Interviewer: The target is a RICIN domain-containing protein from Betaproteobacteria, possibly a single domain of it: MNRIRKPFIAALITLASATAMADTFQTRWEEVTEPLTVNGNSQFTIEDTGEGFIRIKEKFSNNYLNIETGSLKSTNITPGWHSAQWKVIQTGDGWIRLQNRWKPNQYLHVETGSAKAGPIESGWFSAQWKIIK

The starting binder is a nanobody, numbered sequentially along its chain: EVQLVESGGGLVQAGGSLRLSCAASGSTFSNAFLRWYRQAPGKQRELVASIILGDILVYVDSVKGRFTISRDNAENTLYLQMNSLKPEDTAVYYCWDGDTSDGDYYYWGQGTQVTVSS

Designer: Every structure and every effect on binding described here is computed, not measured.

Interviewer: The first trial is Ala32Leu in the binder's CDR1, where the alanine only grazes the target's Gln90. Is the variant predicted to bind less well than the starting design?

Designer: No, better binding is expected, and this variant becomes the reference, the best design so far. Leu32 packs against the target's Val88 and Gln90, probably filling space that alanine cannot reach. The binder's Arg35 also gains a hydrogen bond to the target's Glu51 backbone, while its Phe33 and Thr100 lose their contacts with Val88.

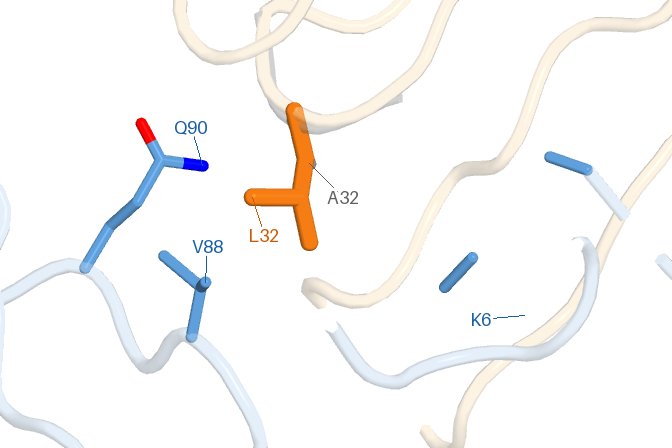
Ala32Leu beside the target's Val88 and Gln90, with the old side chain gray, the new one orange and target residues blue. Here and below, any dashes link polar atoms that lie close in one sampled model; only those that persist from model to model count as bonds in the text.

Interviewer: Next is Arg35Ser, also in CDR1. The arginine forms a salt bridge with the target's Asp48, hydrogen-bonds to the backbone of Gly50 and Glu51, and rests against Gly50. Is affinity predicted to rise or fall?

Designer: It is predicted to fall sharply, and the variant has no reliable placement on the target. Serine is short and neutral, so it presumably can neither pair with the aspartate nor reach that loop's backbone.

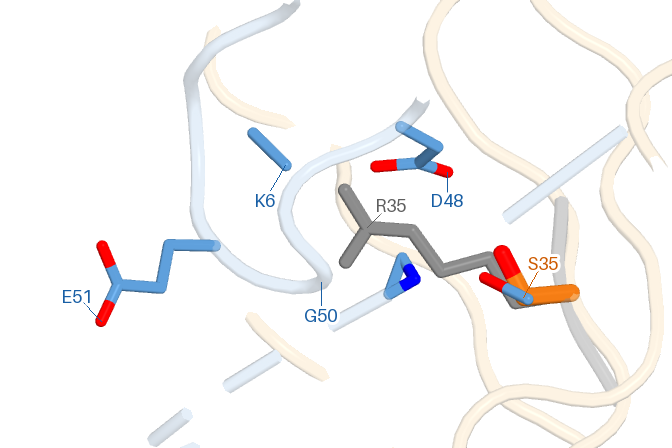
Arg35Ser laid onto the reference pose, near the target's Asp48, Gly50 and Glu51.

Interviewer: The binder's Ser50, in CDR2, touches the target's Asp48 and hydrogen-bonds to it. Does Ser50Gly strengthen predicted binding?

Designer: No, predicted binding gets weaker. The glycine has no lasting contact, and the binder's Val58 now lies against the target's Ala18, Thr19 and Ala20. Losing the hydroxyl probably leaves Asp48 less well held, and those new contacts do not compensate.

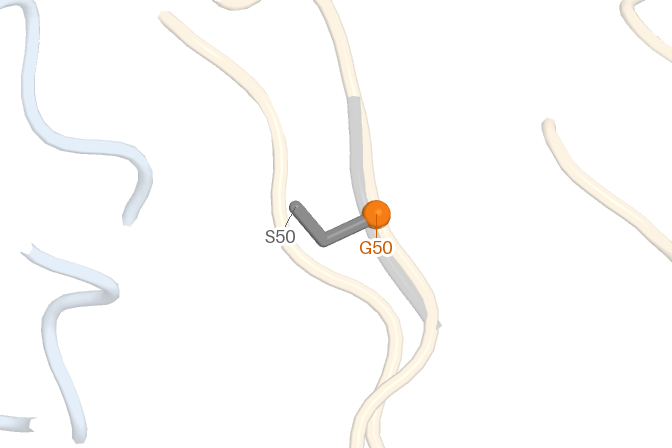
Ser50Gly, with the old binder laid onto the new pose.

Interviewer: Arg35Tyr replaces the binder's arginine, which holds the target's Asp48, Gly50 and Glu51, with an aromatic ring. Does that damage the modelled interface?

Designer: Yes, predicted binding suffers badly, and no convincing pose emerges. Tyrosine offers bulk and a hydroxyl, but apparently these cannot replace a positive group that donates hydrogen bonds in several directions.

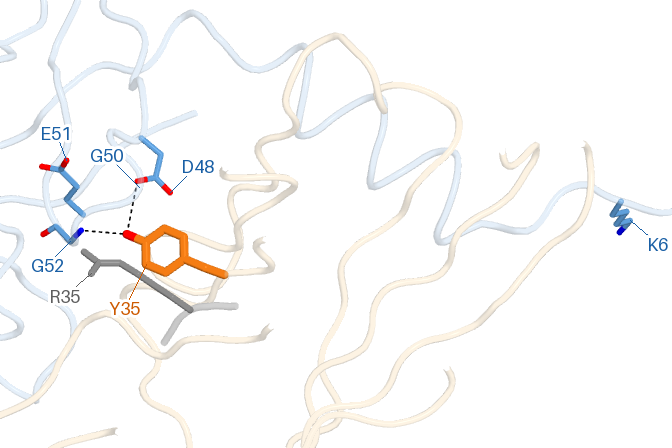
Arg35Tyr with the target's Asp48, Gly50, Glu51 and Gly52.

Interviewer: In CDR3, the binder's Tyr105 leans on the target's Arg3. True or false: Tyr105Phe strengthens predicted binding.

Designer: False; the prediction is essentially unchanged, so the reference stays. Phe105 makes no consistent contact with the target, which suggests that the contact with Arg3 contributes little.

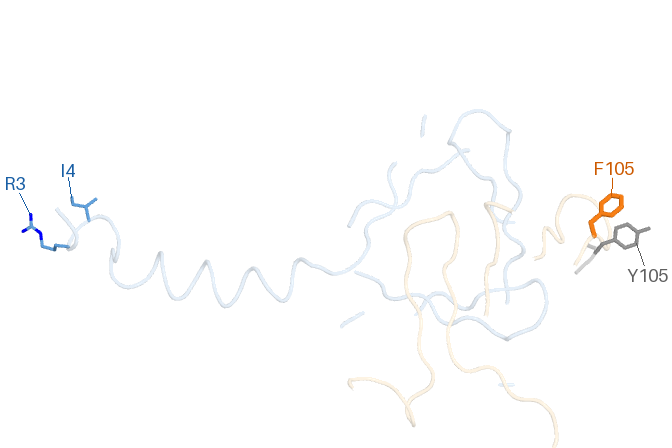
Tyr105Phe near the target's Arg3 and Ile4.

Interviewer: The binder's Phe33, in CDR1, lies against the target's Asp48, Gly52 and Ile54. Is the Phe33Asp variant expected to bind less well than the reference?

Designer: Yes, much weaker binding is predicted, with no dependable pose. The substitution removes a broad nonpolar surface and would put a negative charge near the target's Asp48. Both lost packing and repulsion may contribute.

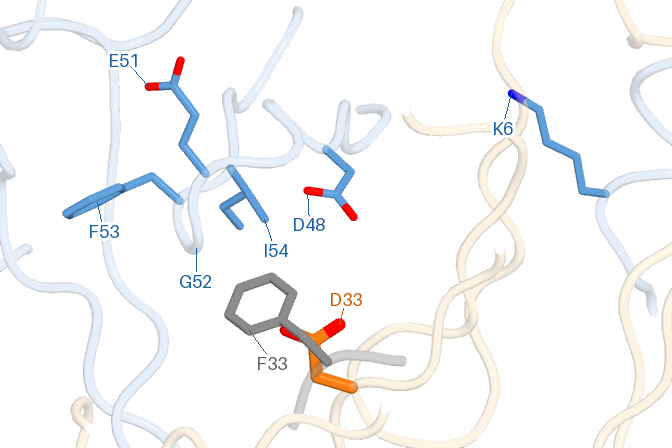
Phe33Asp among the target's Asp48, Glu51, Gly52, Phe53 and Ile54.

Interviewer: Now a pair, Arg35Asp/Tyr105Leu. The binder's arginine engages the target's Asp48, Gly50 and Glu51, and its tyrosine touches Arg3. Does the variant gain or lose predicted affinity?

Designer: It is predicted to lose a great deal, and its position on the target is uncertain. The two effects cannot be separated, but I suspect Arg35Asp. It sets like charges where the salt bridge was, and the earlier replacements of that arginine are very costly on their own.

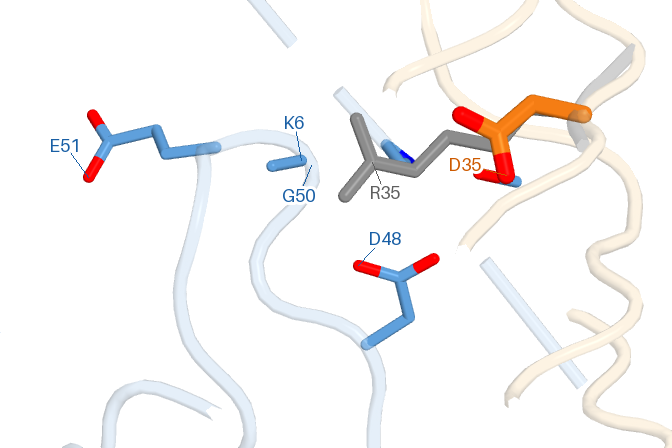
Arg35Asp laid onto the reference pose, near the target's Asp48, Gly50 and Glu51.

Interviewer: Asp99Tyr/Tyr107Leu changes two CDR3 residues. Asp99 has no regular partner on the target, while Tyr107 packs against the target's Arg3 and hydrogen-bonds to it. Is binding predicted to strengthen?

Designer: No, it is predicted to stay about the same, and neither substitution is kept. The pose shifts, and neither new residue settles against the target. Again Arg3 seems dispensable, although opposing effects could cancel in a pair.

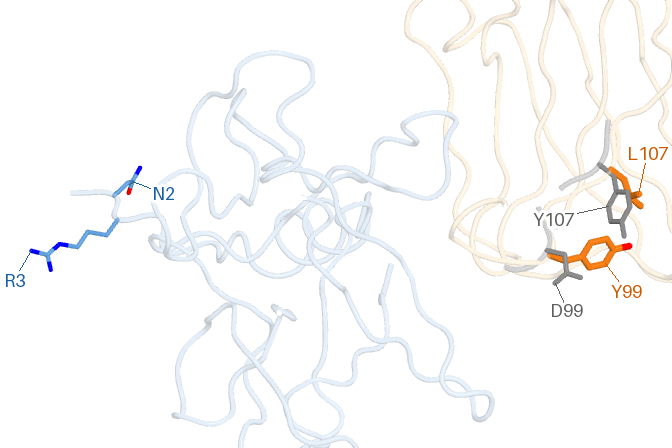
Asp99Tyr/Tyr107Leu, shown with the target's Asn2 and Arg3.

Interviewer: The binder's Thr100, also in CDR3, has no stable contact with the target in the reference. Does Thr100Tyr harm the predicted interface?

Designer: No, it is expected to benefit binding, and the variant becomes the reference. Tyr100 packs against the target's Glu51 and Gly52. Glycine leaves the backbone exposed for a flat ring to cover, so the gain plausibly comes from extra contact with the loop that the binder's Arg35 already holds.

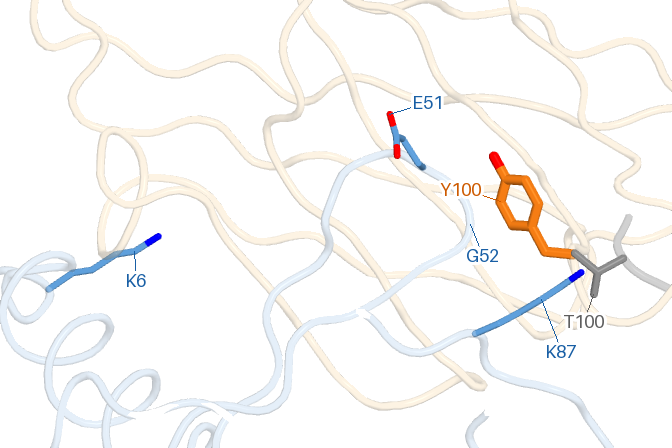
Thr100Tyr near the target's Glu51, Gly52 and Lys87.

Interviewer: In this reference, the binder's Asp99 just brushes the target's Gln90. True or false: Asp99Leu improves predicted binding.

Designer: False; predicted binding weakens. Leu99 finds no lasting partner, the pose shifts, and the binder's Tyr100 comes away from the target's Glu51 and Gly52. The cost may be indirect, through that neighbor. This would fit the harmless-looking Asp99Tyr in the earlier pair, where there is no Tyr100 to displace.

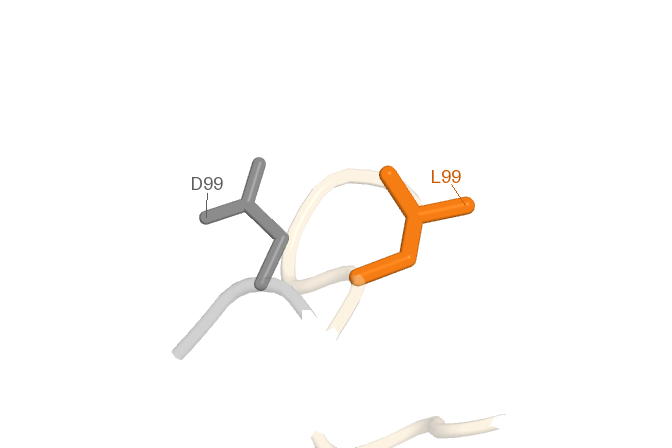
Asp99Leu, with the old binder superimposed on the new pose.

Interviewer: The binder's Val58, in CDR2, makes only glancing contact with the target's Ile46, Glu47 and Asp48. Would you expect Val58Arg to bind less well than the reference?

Designer: Yes, weaker binding is predicted. Arg58 hydrogen-bonds to the target's Ile46 backbone but forms no salt bridge with the nearby acids. The pose moves, and the binder's Phe33 loses contact with the target's Gly52. Perhaps one backbone bond is too little return for accommodating a long, charged side chain.

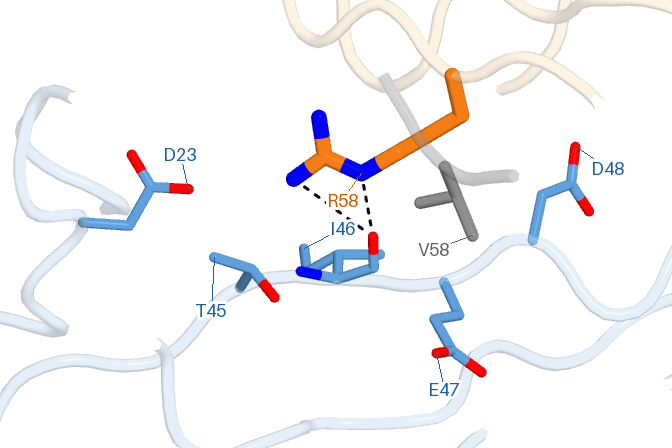
Val58Arg beside the target's Ile46, Glu47 and Asp48.

Interviewer: Arg35Tyr comes up again, now with Tyr100 in the binder. The arginine still binds the target's Asp48 and the backbone of Gly50 and Glu51. Is a gain or a loss predicted?

Designer: A large loss, again without a trustworthy pose. The extra packing from Tyr100 apparently cannot substitute for the arginine's charge and hydrogen bonds.

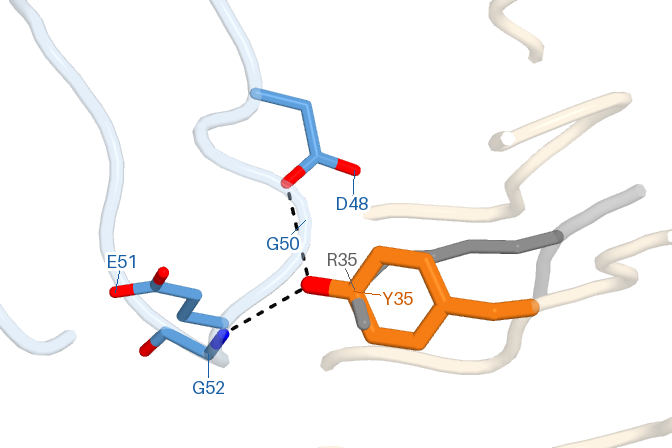
Arg35Tyr in the Tyr100-containing binder, with the target's Asp48, Gly50, Glu51 and Gly52.

Interviewer: Arg35Asn/Tyr100Trp replaces both that arginine, with its bonds to the target's Asp48, Gly50 and Glu51, and the tyrosine covering Glu51 and Gly52. Does it strengthen modelled binding?

Designer: No, modelled binding is far weaker, and no clear binding arrangement emerges. Asparagine can donate hydrogen bonds but lacks arginine's reach and charge. That could explain the whole loss, so we learn little about tryptophan at position 100.

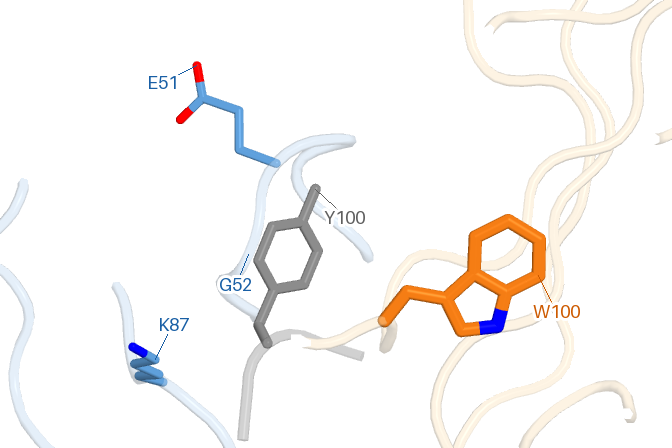
Tyr100Trp laid onto the reference pose, near the target's Glu51, Gly52 and Lys87.

Interviewer: Next is Phe33Tyr/Val58Tyr. The binder's Phe33 packs against the target's Asp48, Gly52 and Ile54, while its Val58 skims Ile46, Glu47 and Asp48. Does the pair damage the predicted interface?

Designer: No, computed binding improves, and both substitutions enter the reference. The pose shifts, with Tyr33 keeping the target's Asp48 and Ile54 but not Gly52, and Tyr58 packing against Glu47 and Asp48. A ring may cover that strand better than valine or arginine does, but neither substitution is tested alone, so the credit belongs to the pair.

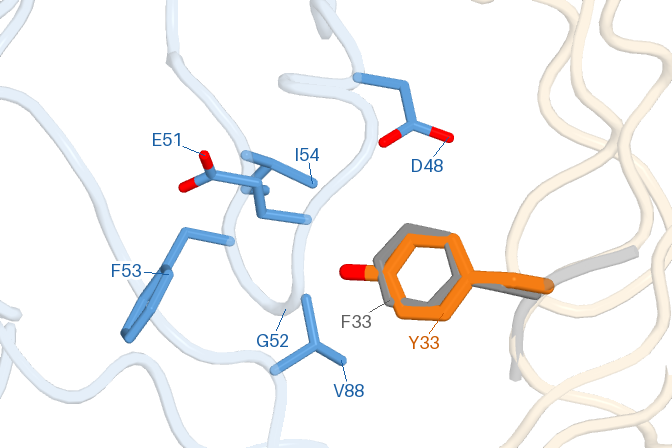
Phe33Tyr with the target's Asp48, Gly52, Ile54 and Val88.

Interviewer: The binder's Tyr107 now has no persistent contact with the target. True or false: Tyr107Gln strengthens predicted binding.

Designer: True, predicted binding improves, and this becomes the reference. Gln107 makes no steady contact either, although the binder's Ser101 gains packing against the target's Gln90. CDR3 may settle differently, but the contacts do not really explain the gain.

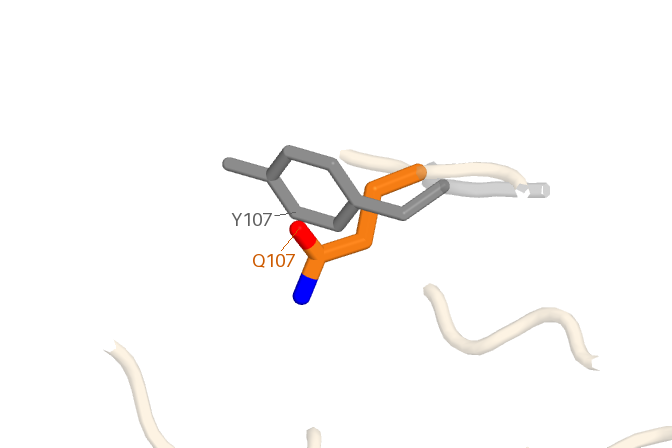
Tyr107Gln in the binder's CDR3.

Interviewer: That Ser101 sits against the target's Ile89 and Gln90 and hydrogen-bonds to the Gln90 backbone. Is the Ser101Phe variant expected to bind less well than the reference?

Designer: Yes, weaker binding is predicted. Phe101 packs against the target's Glu51 instead, and the binder's Asp55 picks up the target's Lys133. Meanwhile, the binder's Arg35 loses its hydrogen bond to the target's Gly50, Asp99 loses one to Gln90, and Tyr100 leaves Gly52. The ring probably does not fit the serine's place and disturbs its neighbors.

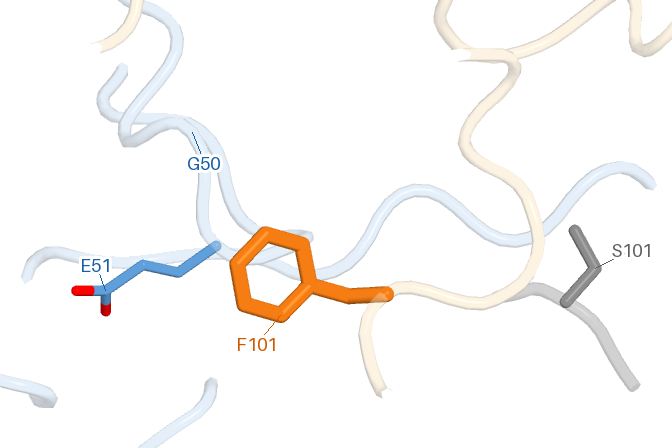
Ser101Phe near the target's Gly50 and Glu51, with the old binder laid onto the new pose.

Interviewer: Which design is best overall?

Designer: The one carrying Ala32Leu/Phe33Tyr/Val58Tyr/Thr100Tyr/Tyr107Gln. It is predicted to bind far better than the starting design, with a confidently modelled interface. Its sequence is: EVQLVESGGGLVQAGGSLRLSCAASGSTFSNLYLRWYRQAPGKQRELVASIILGDILYYVDSVKGRFTISRDNAENTLYLQMNSLKPEDTAVYYCWDGDYSDGDYYQWGQGTQVTVSS

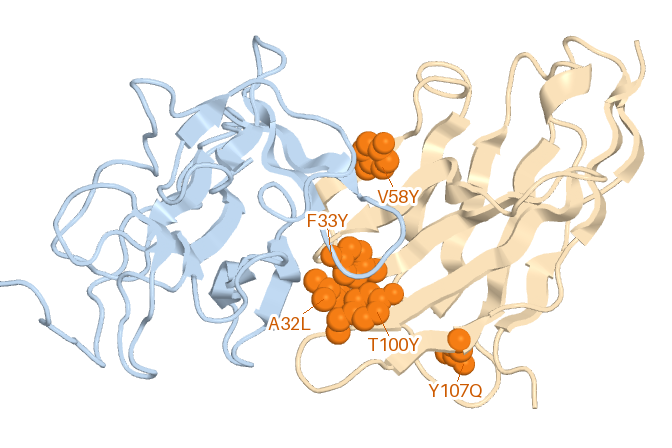
The final complex, with the target pale blue, the binder pale orange and side chains that differ from the start as orange spheres.

Interviewer: What does this target want from a binder?

Designer: Above all, the predictions favor a firm hold on the target's Asp48 and the loop after it. The binder's Arg35 supplies positive charge and backbone hydrogen bonds, and Ser50 adds a hydroxyl for Asp48. Aromatic rings suit binder positions 33, against the target's Asp48 and Ile54, and 100, against Glu51 and Gly52. A ring also appears to suit 58, against Glu47 and Asp48.

Around the target's Val88 and Gln90, the predictions favor leucine at binder position 32, a small polar residue at 101, and retaining Asp99. Glutamine is favored at 107, for unclear reasons. Other binder contacts persist but are untested: Tyr37, Leu47 and Ile52 around the target's Asp48 and Gly50, Leu53 against its Val88, Gln90 and Ile96, and Ile56 against its Ile46 and Ile131.

The predictions argue against replacing the binder's Arg35, removing its Ser50 hydroxyl, or placing acids opposite the target's Asp48. They also disfavor arginine at binder position 58, leucine at 99 and phenylalanine at 101, each of which disrupts contacts made by other residues.